Q: The target is bacterial signal peptidase I, with this sequence: MHPTPNDPTQRWTSGNAADDTTNTRGWLVGHFIDPSEGVRSSKDVEVKWGTHPAGDKRPEWTSDDQRTTLVVLVSGHFRVDLTGGHHAMTRPGDYVMWGAGVDHSWEALADSIVMTVRWPSAA

The starting design is an 88-residue minibinder: KKLTRLGKIILELKLIAVEIAKKYKLTLAESLEIMRAFARKKAKENKLSPKEAKELAQEIQKFVFMIFDDGLPYAEKKANELKEKAKQ

Co-folded model of the target and the binder:
Amino acid sequence: MHPTPNDPTQRWTSGNAADDTTNTRGWLVGHFIDPSEGVRSSKDVEVKWGTHPAGDKRPEWTSDDQRTTLVVLVSGHFRVDLTGGHHAMTRPGDYVMWGAGVDHSWEALADSIVMTVRWPSAA
Amino acid sequence: KKLTRLGKIILELKLIAVEIAKKYKLTLAESLEIMRAFARKKAKENKLSPKEAKELAQEIQKFVFMIFDDGLPYAEKKANELKEKAKQ
Repeated sequence: MHPTPNDPTQRWTSGNAADDTTNTRGWLVGHFIDPSEGVRSSKDVEVKWGTHPAGDKRPEWTSDDQRTTLVVLVSGHFRVDLTGGHHAMTRPGDYVMWGAGVDHSWEALADSIVMTVRWPSAA
Repeated sequence: KKLTRLGKIILELKLIAVEIAKKYKLTLAESLEIMRAFARKKAKENKLSPKEAKELAQEIQKFVFMIFDDGLPYAEKKANELKEKAKQ
């Protein structure tokens, strides 16, 4: 017996982040996820599965982001640039975390997968 | 090299998304809501098949995410490059 697809009252889901986020550019969880996706639609937190080929970089620095952000390296070599400094993540589990108002950018120094978690999701 | 009918509609909505982002300070969720409504309206007006309507909605959603992930100037550049390619 399978649950009906896209049942927003289903209290759990499973899948593959890379497969399931192609239409959201890697965003797995957040307020912007269609409510039919059930628990992936959340105002509390947003989660991105970021797949970055070597050389990929943010085209511009952010400004005025009020979320707390955590970026964790899943694989590869990924540099986060912050006001006055930077940190290169080189080993699975390496992370960078910053609070509201910190401008940042990034660059993939090798093919990389990073998970971004930030909160709150609802603005 | 010419855009299909669906491709022209996609380009039109990308340009609209850029103009809305220039005019208003919207959140990602607000922009998605507005652009989903435009996509639905265009699908109806052009009698798009269910497959075409889904593709339109998906392409516009990805573009709105690009605006917020990569920034409006970058997204506008990409839309204008497509517009110029379509003219030859």

Where do they meet?

A: All structures and outcomes here are computed rather than measured, so every statement about binding is a prediction. The binder's third helix lies along target Asn23, Thr24, Arg25 and Trp27, with binder Asp69 pairing with target Arg25 and Lys48. The second helix touches target Phe32, and the fourth reaches target Pro59.

Q: What happens with L32K and D69S?

A: The variant ranks far worse than the start, which stays the incumbent. Binder Leu32 rests against target Phe32, and lysine puts a charge on that oily contact. Serine lacks the charge behind Asp69's salt bridges. No reliable complex emerges, and either substitution could be responsible.

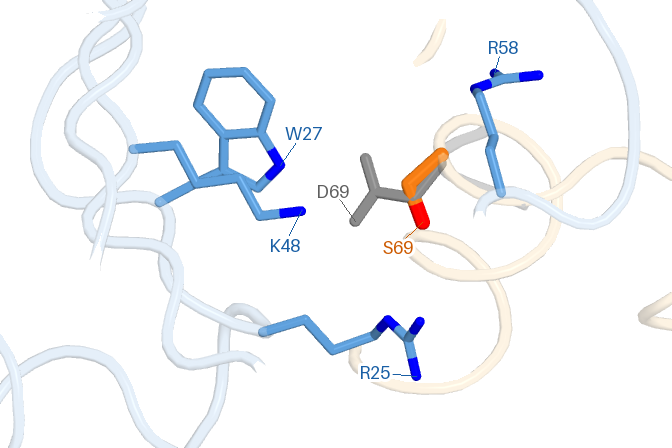
D69S is laid onto the earlier pose near target Arg25, Trp27 and Lys48, with the old side chain gray, the new orange and target residues blue. In every panel, a dashed line is a polar contact in that particular model; the discussion ignores those that don't recur across predictions.

Q: What about F65M, D69E, D70Y and Y74A?

A: Predicted affinity rises, and this becomes the incumbent. In the third helix, Glu69 keeps the salt bridges and hydrogen bonds of aspartate, and its longer chain also leans on target Trp27. Tyr70 trades a salt bridge with target Arg25 for packing against target Arg58, Pro59 and Trp106. Met65 retains phenylalanine's contacts except target Arg25, while Ala74, in the fourth helix, still meets target Pro59. No single substitution can take the credit.

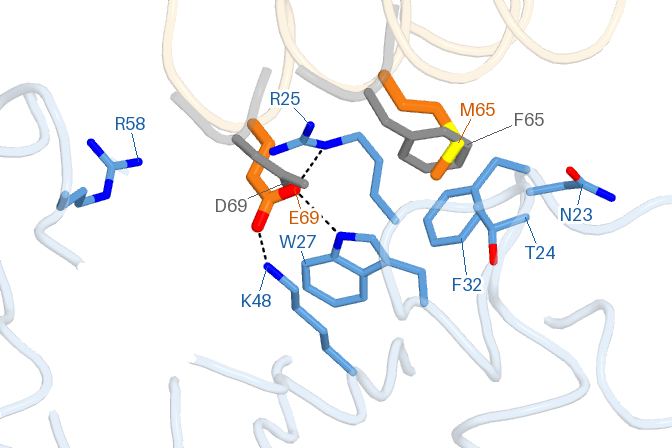
D69E and F65M appear with target Arg25, Trp27, Phe32 and Lys48.

Q: And L32P with K62R?

A: That scores far below the incumbent. Binder Arg62 gains a hydrogen bond to the backbone of target Thr22, but brings its positive charge close to target Arg25, against which lysine packs. Pro32 touches target Phe32, though proline may distort the second helix. The binder shifts, and its Leu28 and Gln61 lose their contacts. Repulsion and helix strain are both plausible causes.

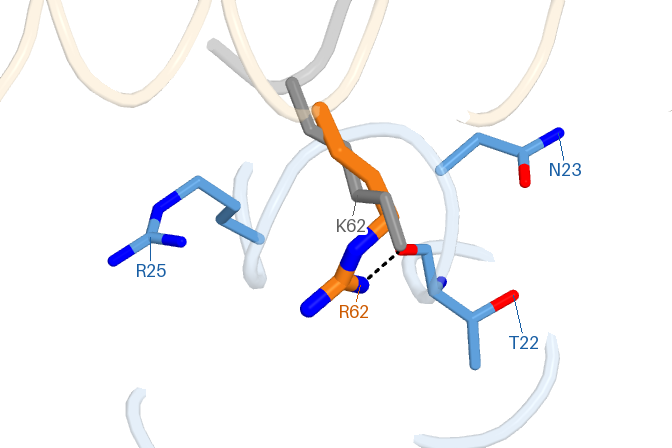
K62R is shown beside target Thr22, Asn23 and Arg25.

Q: How does F68W fare?

A: Predicted binding is stronger, and the substitution is carried forward. Binder Phe68, in the third helix, has no consistent contact, whereas tryptophan settles against target Trp27, Phe32 and Glu46. Its larger ring system probably spans a gap that phenylalanine leaves open.

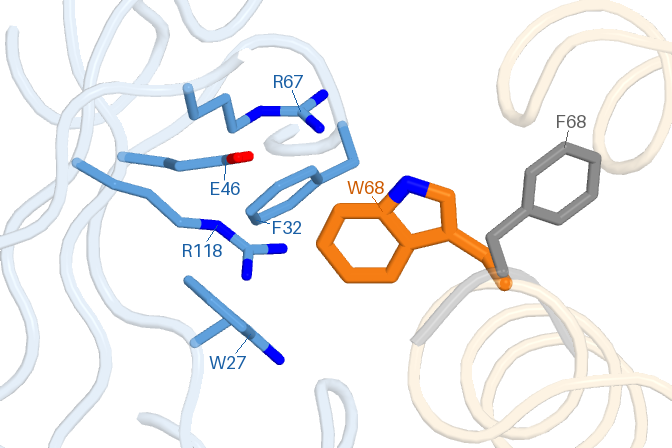
F68W is shown with target Trp27, Phe32 and Glu46.

Q: What do K47G and W68Y do?

A: The predicted effect is negative, so neither is kept. Binder position 47 lies in a loop and has no lasting target contact either way. Tyr68 gives up tryptophan's packing on target Trp27, Phe32 and Glu46, which is the likelier cause.

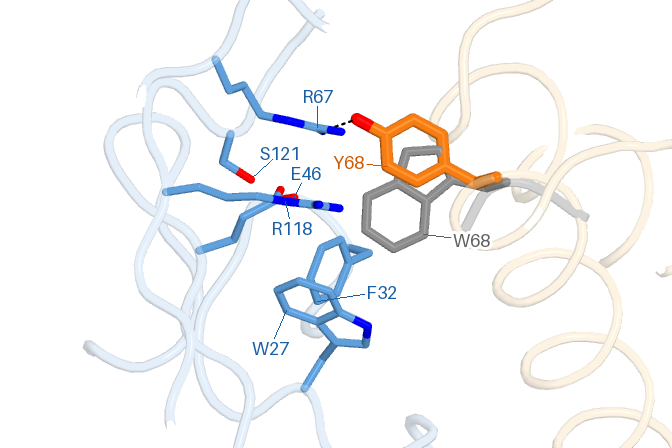
W68Y appears near target Trp27, Phe32 and Glu46.

Q: How about R36M and Y70D?

A: Predicted affinity falls steeply, and the incumbent stays. Binder Arg36, in the second helix, only grazes target Phe32, while Tyr70 lies against target Arg58, Pro59 and Trp106. The variant cannot be placed with confidence, so its contacts cannot show which substitution matters.

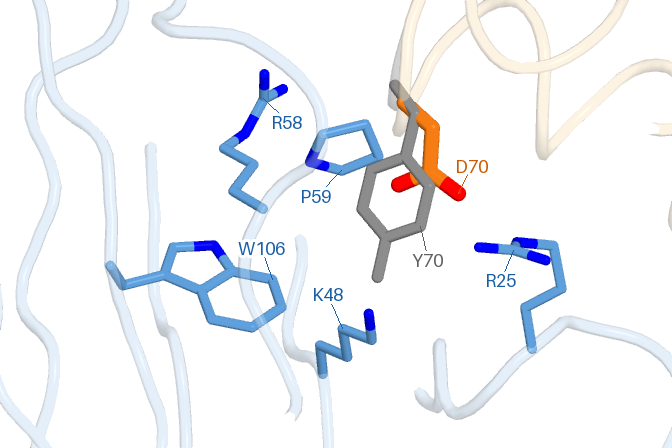
Y70D is overlaid on the earlier pose by target Arg58, Pro59 and Trp106.

Q: What comes of Q58K, M65Q, E69R and Y70F?

A: This variant ranks far worse and is dropped. All these substitutions lie in the third helix, and no dependable binding position emerges. Arg69 would face positively charged target Arg25 and Lys48, a likely source of repulsion. Gln65 also puts a polar group where methionine meets target Trp27 and Phe32. Their effects cannot be separated from those of Lys58 and Phe70.

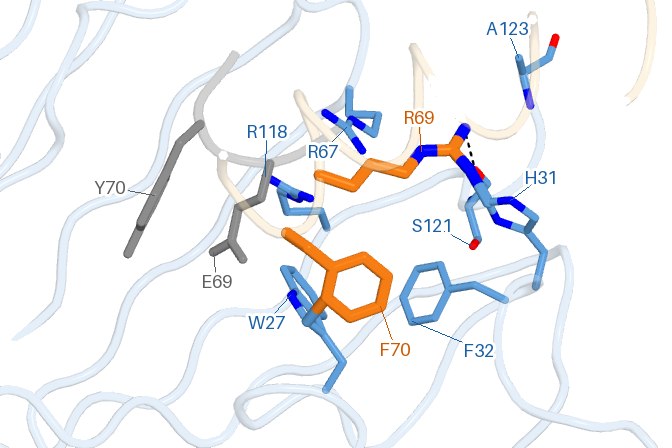
E69R and Y70F are drawn with target residues including Trp27, His31 and Phe32.

Q: And L32P, Q61M, K62H and E69D together?

A: Predicted binding is much weaker, leaving the incumbent in place. Binder Asp69 preserves glutamate's contacts, and His62 still meets target Asn23 and Arg25. However, Met61 loses glutamine's hydrogen bond to the backbone of target Asn23, and Pro32 may again disturb the second helix. New contacts form at target His31 and Phe32, but binder Leu28, Tyr70 and Ala74 each lose packing, which suggests a poorer overall fit.

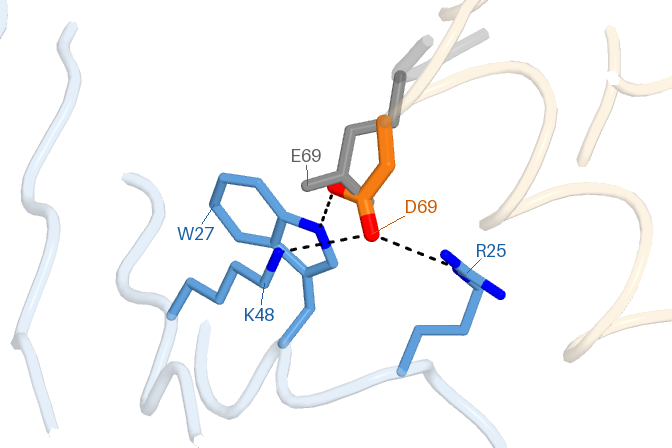
E69D is shown among target Arg25, Trp27 and Lys48.

Q: What is the result of K62G with E69R?

A: The predicted effect is strongly negative, and both are discarded. Glycine removes the binder side chain that lies along target Asn23 and Arg25, and it tends to loosen helices. Arg69 reverses the charge facing target Arg25 and Lys48. With no trustworthy complex to inspect, both explanations remain inferences.

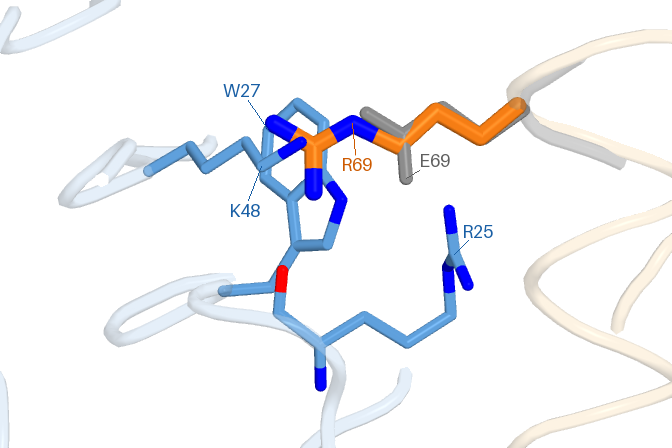
E69R is superimposed on the earlier pose beside target Arg25, Trp27 and Lys48.

Q: What does W68Y do alone?

A: It scores below the incumbent, so Trp68 stays. The packing against target Trp27, Phe32 and Glu46 disappears again, this time with no other substitution involved. Neither tyrosine nor phenylalanine holds that contact, so an aromatic ring alone seems insufficient without tryptophan's reach.

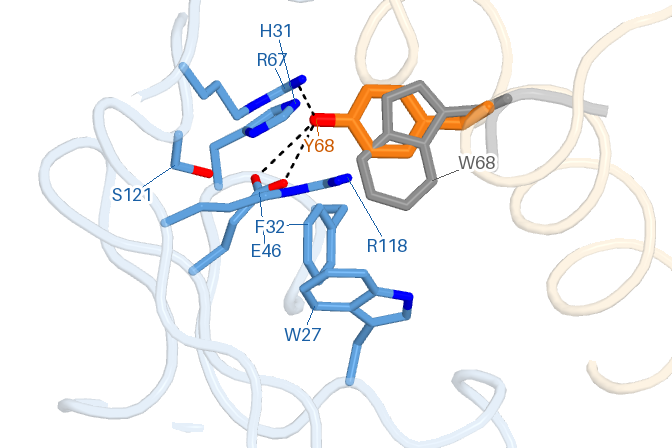
W68Y is drawn with target Trp27, His31, Phe32 and Glu46.

Q: How do K62I, M66Q, W68I and P73R fare?

A: Together they rank far worse and are not kept. In the incumbent, Lys62 and Met66 lie against target Arg25, Trp68 covers target Trp27 and Phe32, and Pro73 brushes target Glu60. Losing tryptophan probably contributes, but the variant has no convincing placement, and the other substitutions may matter too.

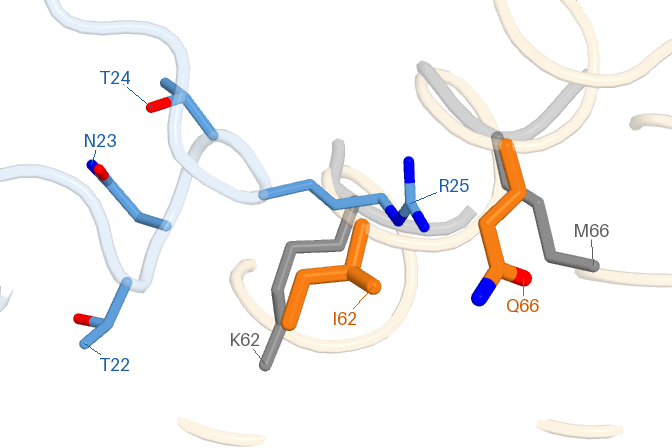
K62I and M66Q appear with target Thr22, Asn23, Thr24 and Arg25.

Q: What about K83I?

A: Predicted affinity is essentially unchanged, and the incumbent remains. At this position in the binder's fourth helix, neither lysine nor isoleucine steadily touches the target, which probably explains the indifference.

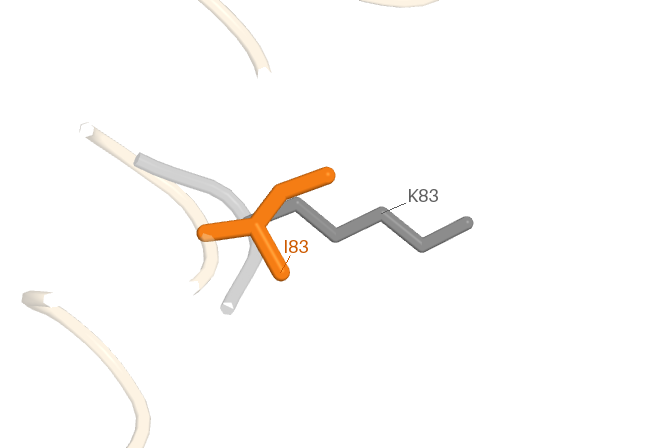
K83I is shown with no target residue near enough to draw.

Q: And K14M, K42M, W68Y and Y70D?

A: The variant scores far below the incumbent and is set aside. Binder positions 14 and 42, in the first and second helices, stay off the interface. Tyr68 loses tryptophan's contacts, and Asp70 exchanges tyrosine's packing for a salt bridge with target Arg25. Giving up both packing patches may compound the cost, although effects of the methionines on the fold cannot be excluded.

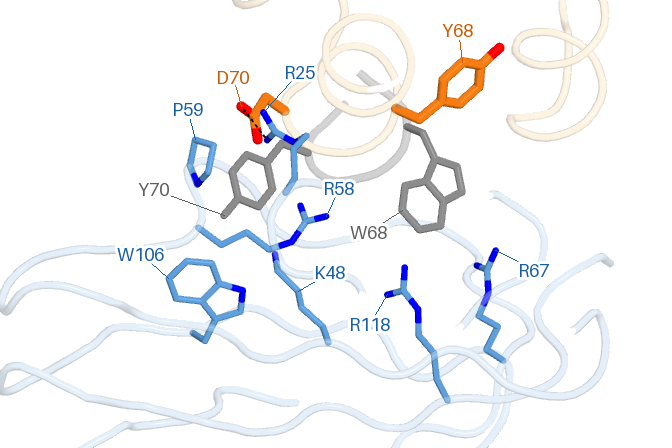
Y70D and W68Y are shown with target residues including Arg25, Pro59 and Trp106.

Q: What happens with E59K, M66D, Y70D and A74F?

A: Predicted affinity falls sharply, so none is adopted. Binder Glu59 has no regular target contact, but Met66 and Tyr70 supply packing that short, charged aspartates may not replace. Phenylalanine could also crowd target Pro59, where binder Ala74 sits. These are conjectures, since the bound arrangement is uncertain.

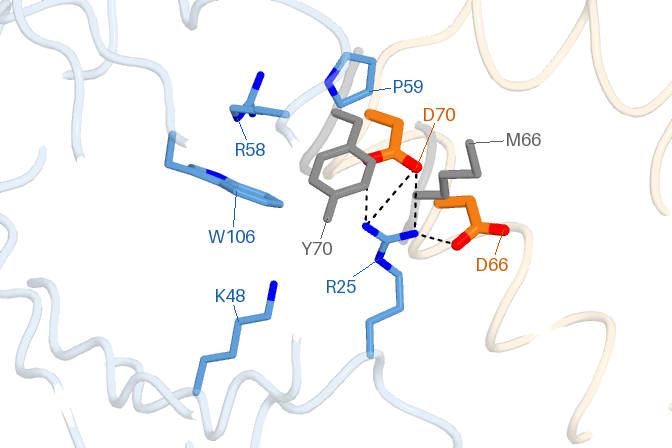
Y70D and M66D appear with target Arg25, Arg58, Pro59 and Trp106.

Q: What does Y70D do by itself?

A: It ranks about level with the incumbent, which keeps Tyr70. Aspartate loses contact with target Arg58 and Trp106, but still touches Pro59 and forms a salt bridge with Arg25, apparently an even trade. Y70D alone therefore does not explain the large drops in the variants containing it. Their other substitutions, or the combinations, are the likelier cause.

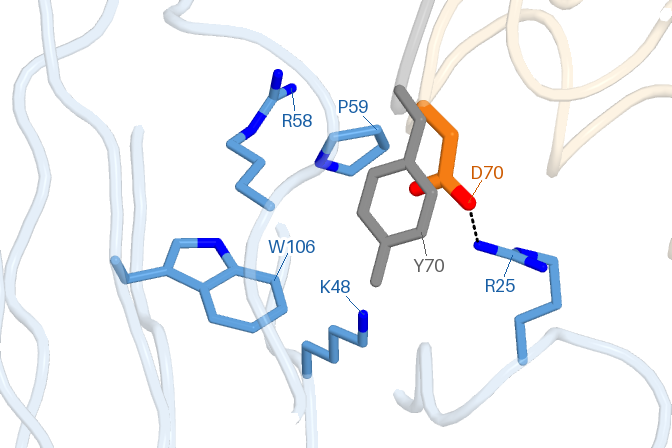
Y70D is drawn beside target Arg25, Arg58, Pro59 and Trp106.

Q: How about L28I and A29L?

A: The predicted effect is positive, making this the incumbent. Both sit at the start of the binder's second helix. Ile28 keeps leucine's contact with target Phe32 and adds target His31, while Leu29 rests against that same histidine, which alanine only skims. Fuller nonpolar coverage of these rings plausibly helps, though neither substitution is tested alone.

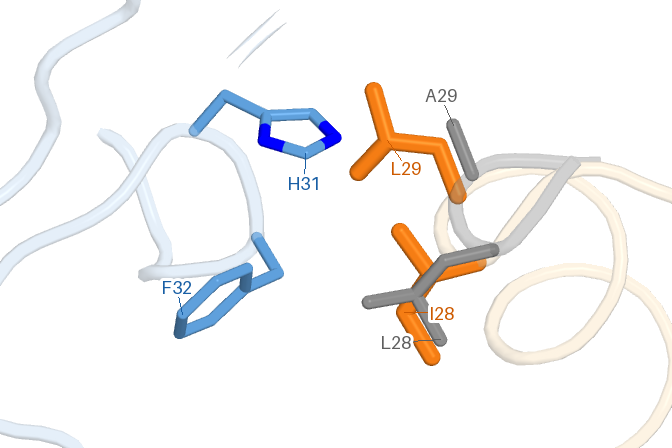
L28I and A29L are shown with target His31 and Phe32.

Q: Which design is best overall?

A: That incumbent, which ranks far better than the start and has a confidently predicted interface. It carries L28I, A29L, F65M, F68W, D69E, D70Y and Y74A: KKLTRLGKIILELKLIAVEIAKKYKLTILESLEIMRAFARKKAKENKLSPKEAKELAQEIQKFVMMIWEYGLPAAEKKANELKEKAKQ

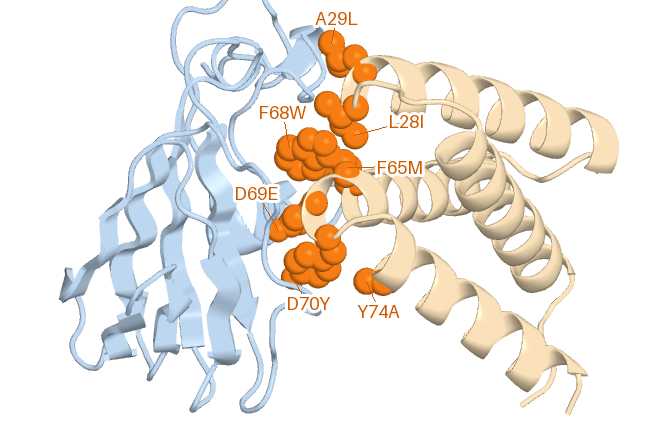
The final complex shows the target in pale blue and the binder in pale orange, with side chains that differ from the start as orange spheres.

Q: What does this target want from a binder?

A: The predictions favor an acidic residue at binder position 69, facing target Arg25 and Lys48 and hydrogen bonding to Trp27. Glutamate and aspartate both make those contacts. Beside it they favor tryptophan at 68, the only gain traced to a single substitution, with nonpolar Met65 also covering target Trp27 and Phe32. Branched nonpolar residues at binder positions 28 and 29 extend the interface over target His31. Binder Gln58, Gln61, Lys62 and Met66 line the target loop from Asn23 to Arg25, and position 70 accepts either tyrosine's packing or aspartate's salt bridge.

The predictions argue against a smaller side chain at binder position 68. With less certainty, because these substitutions come only in combinations, they also disfavor removing or reversing the charge at 69, placing proline or lysine at 32, and replacing Lys62.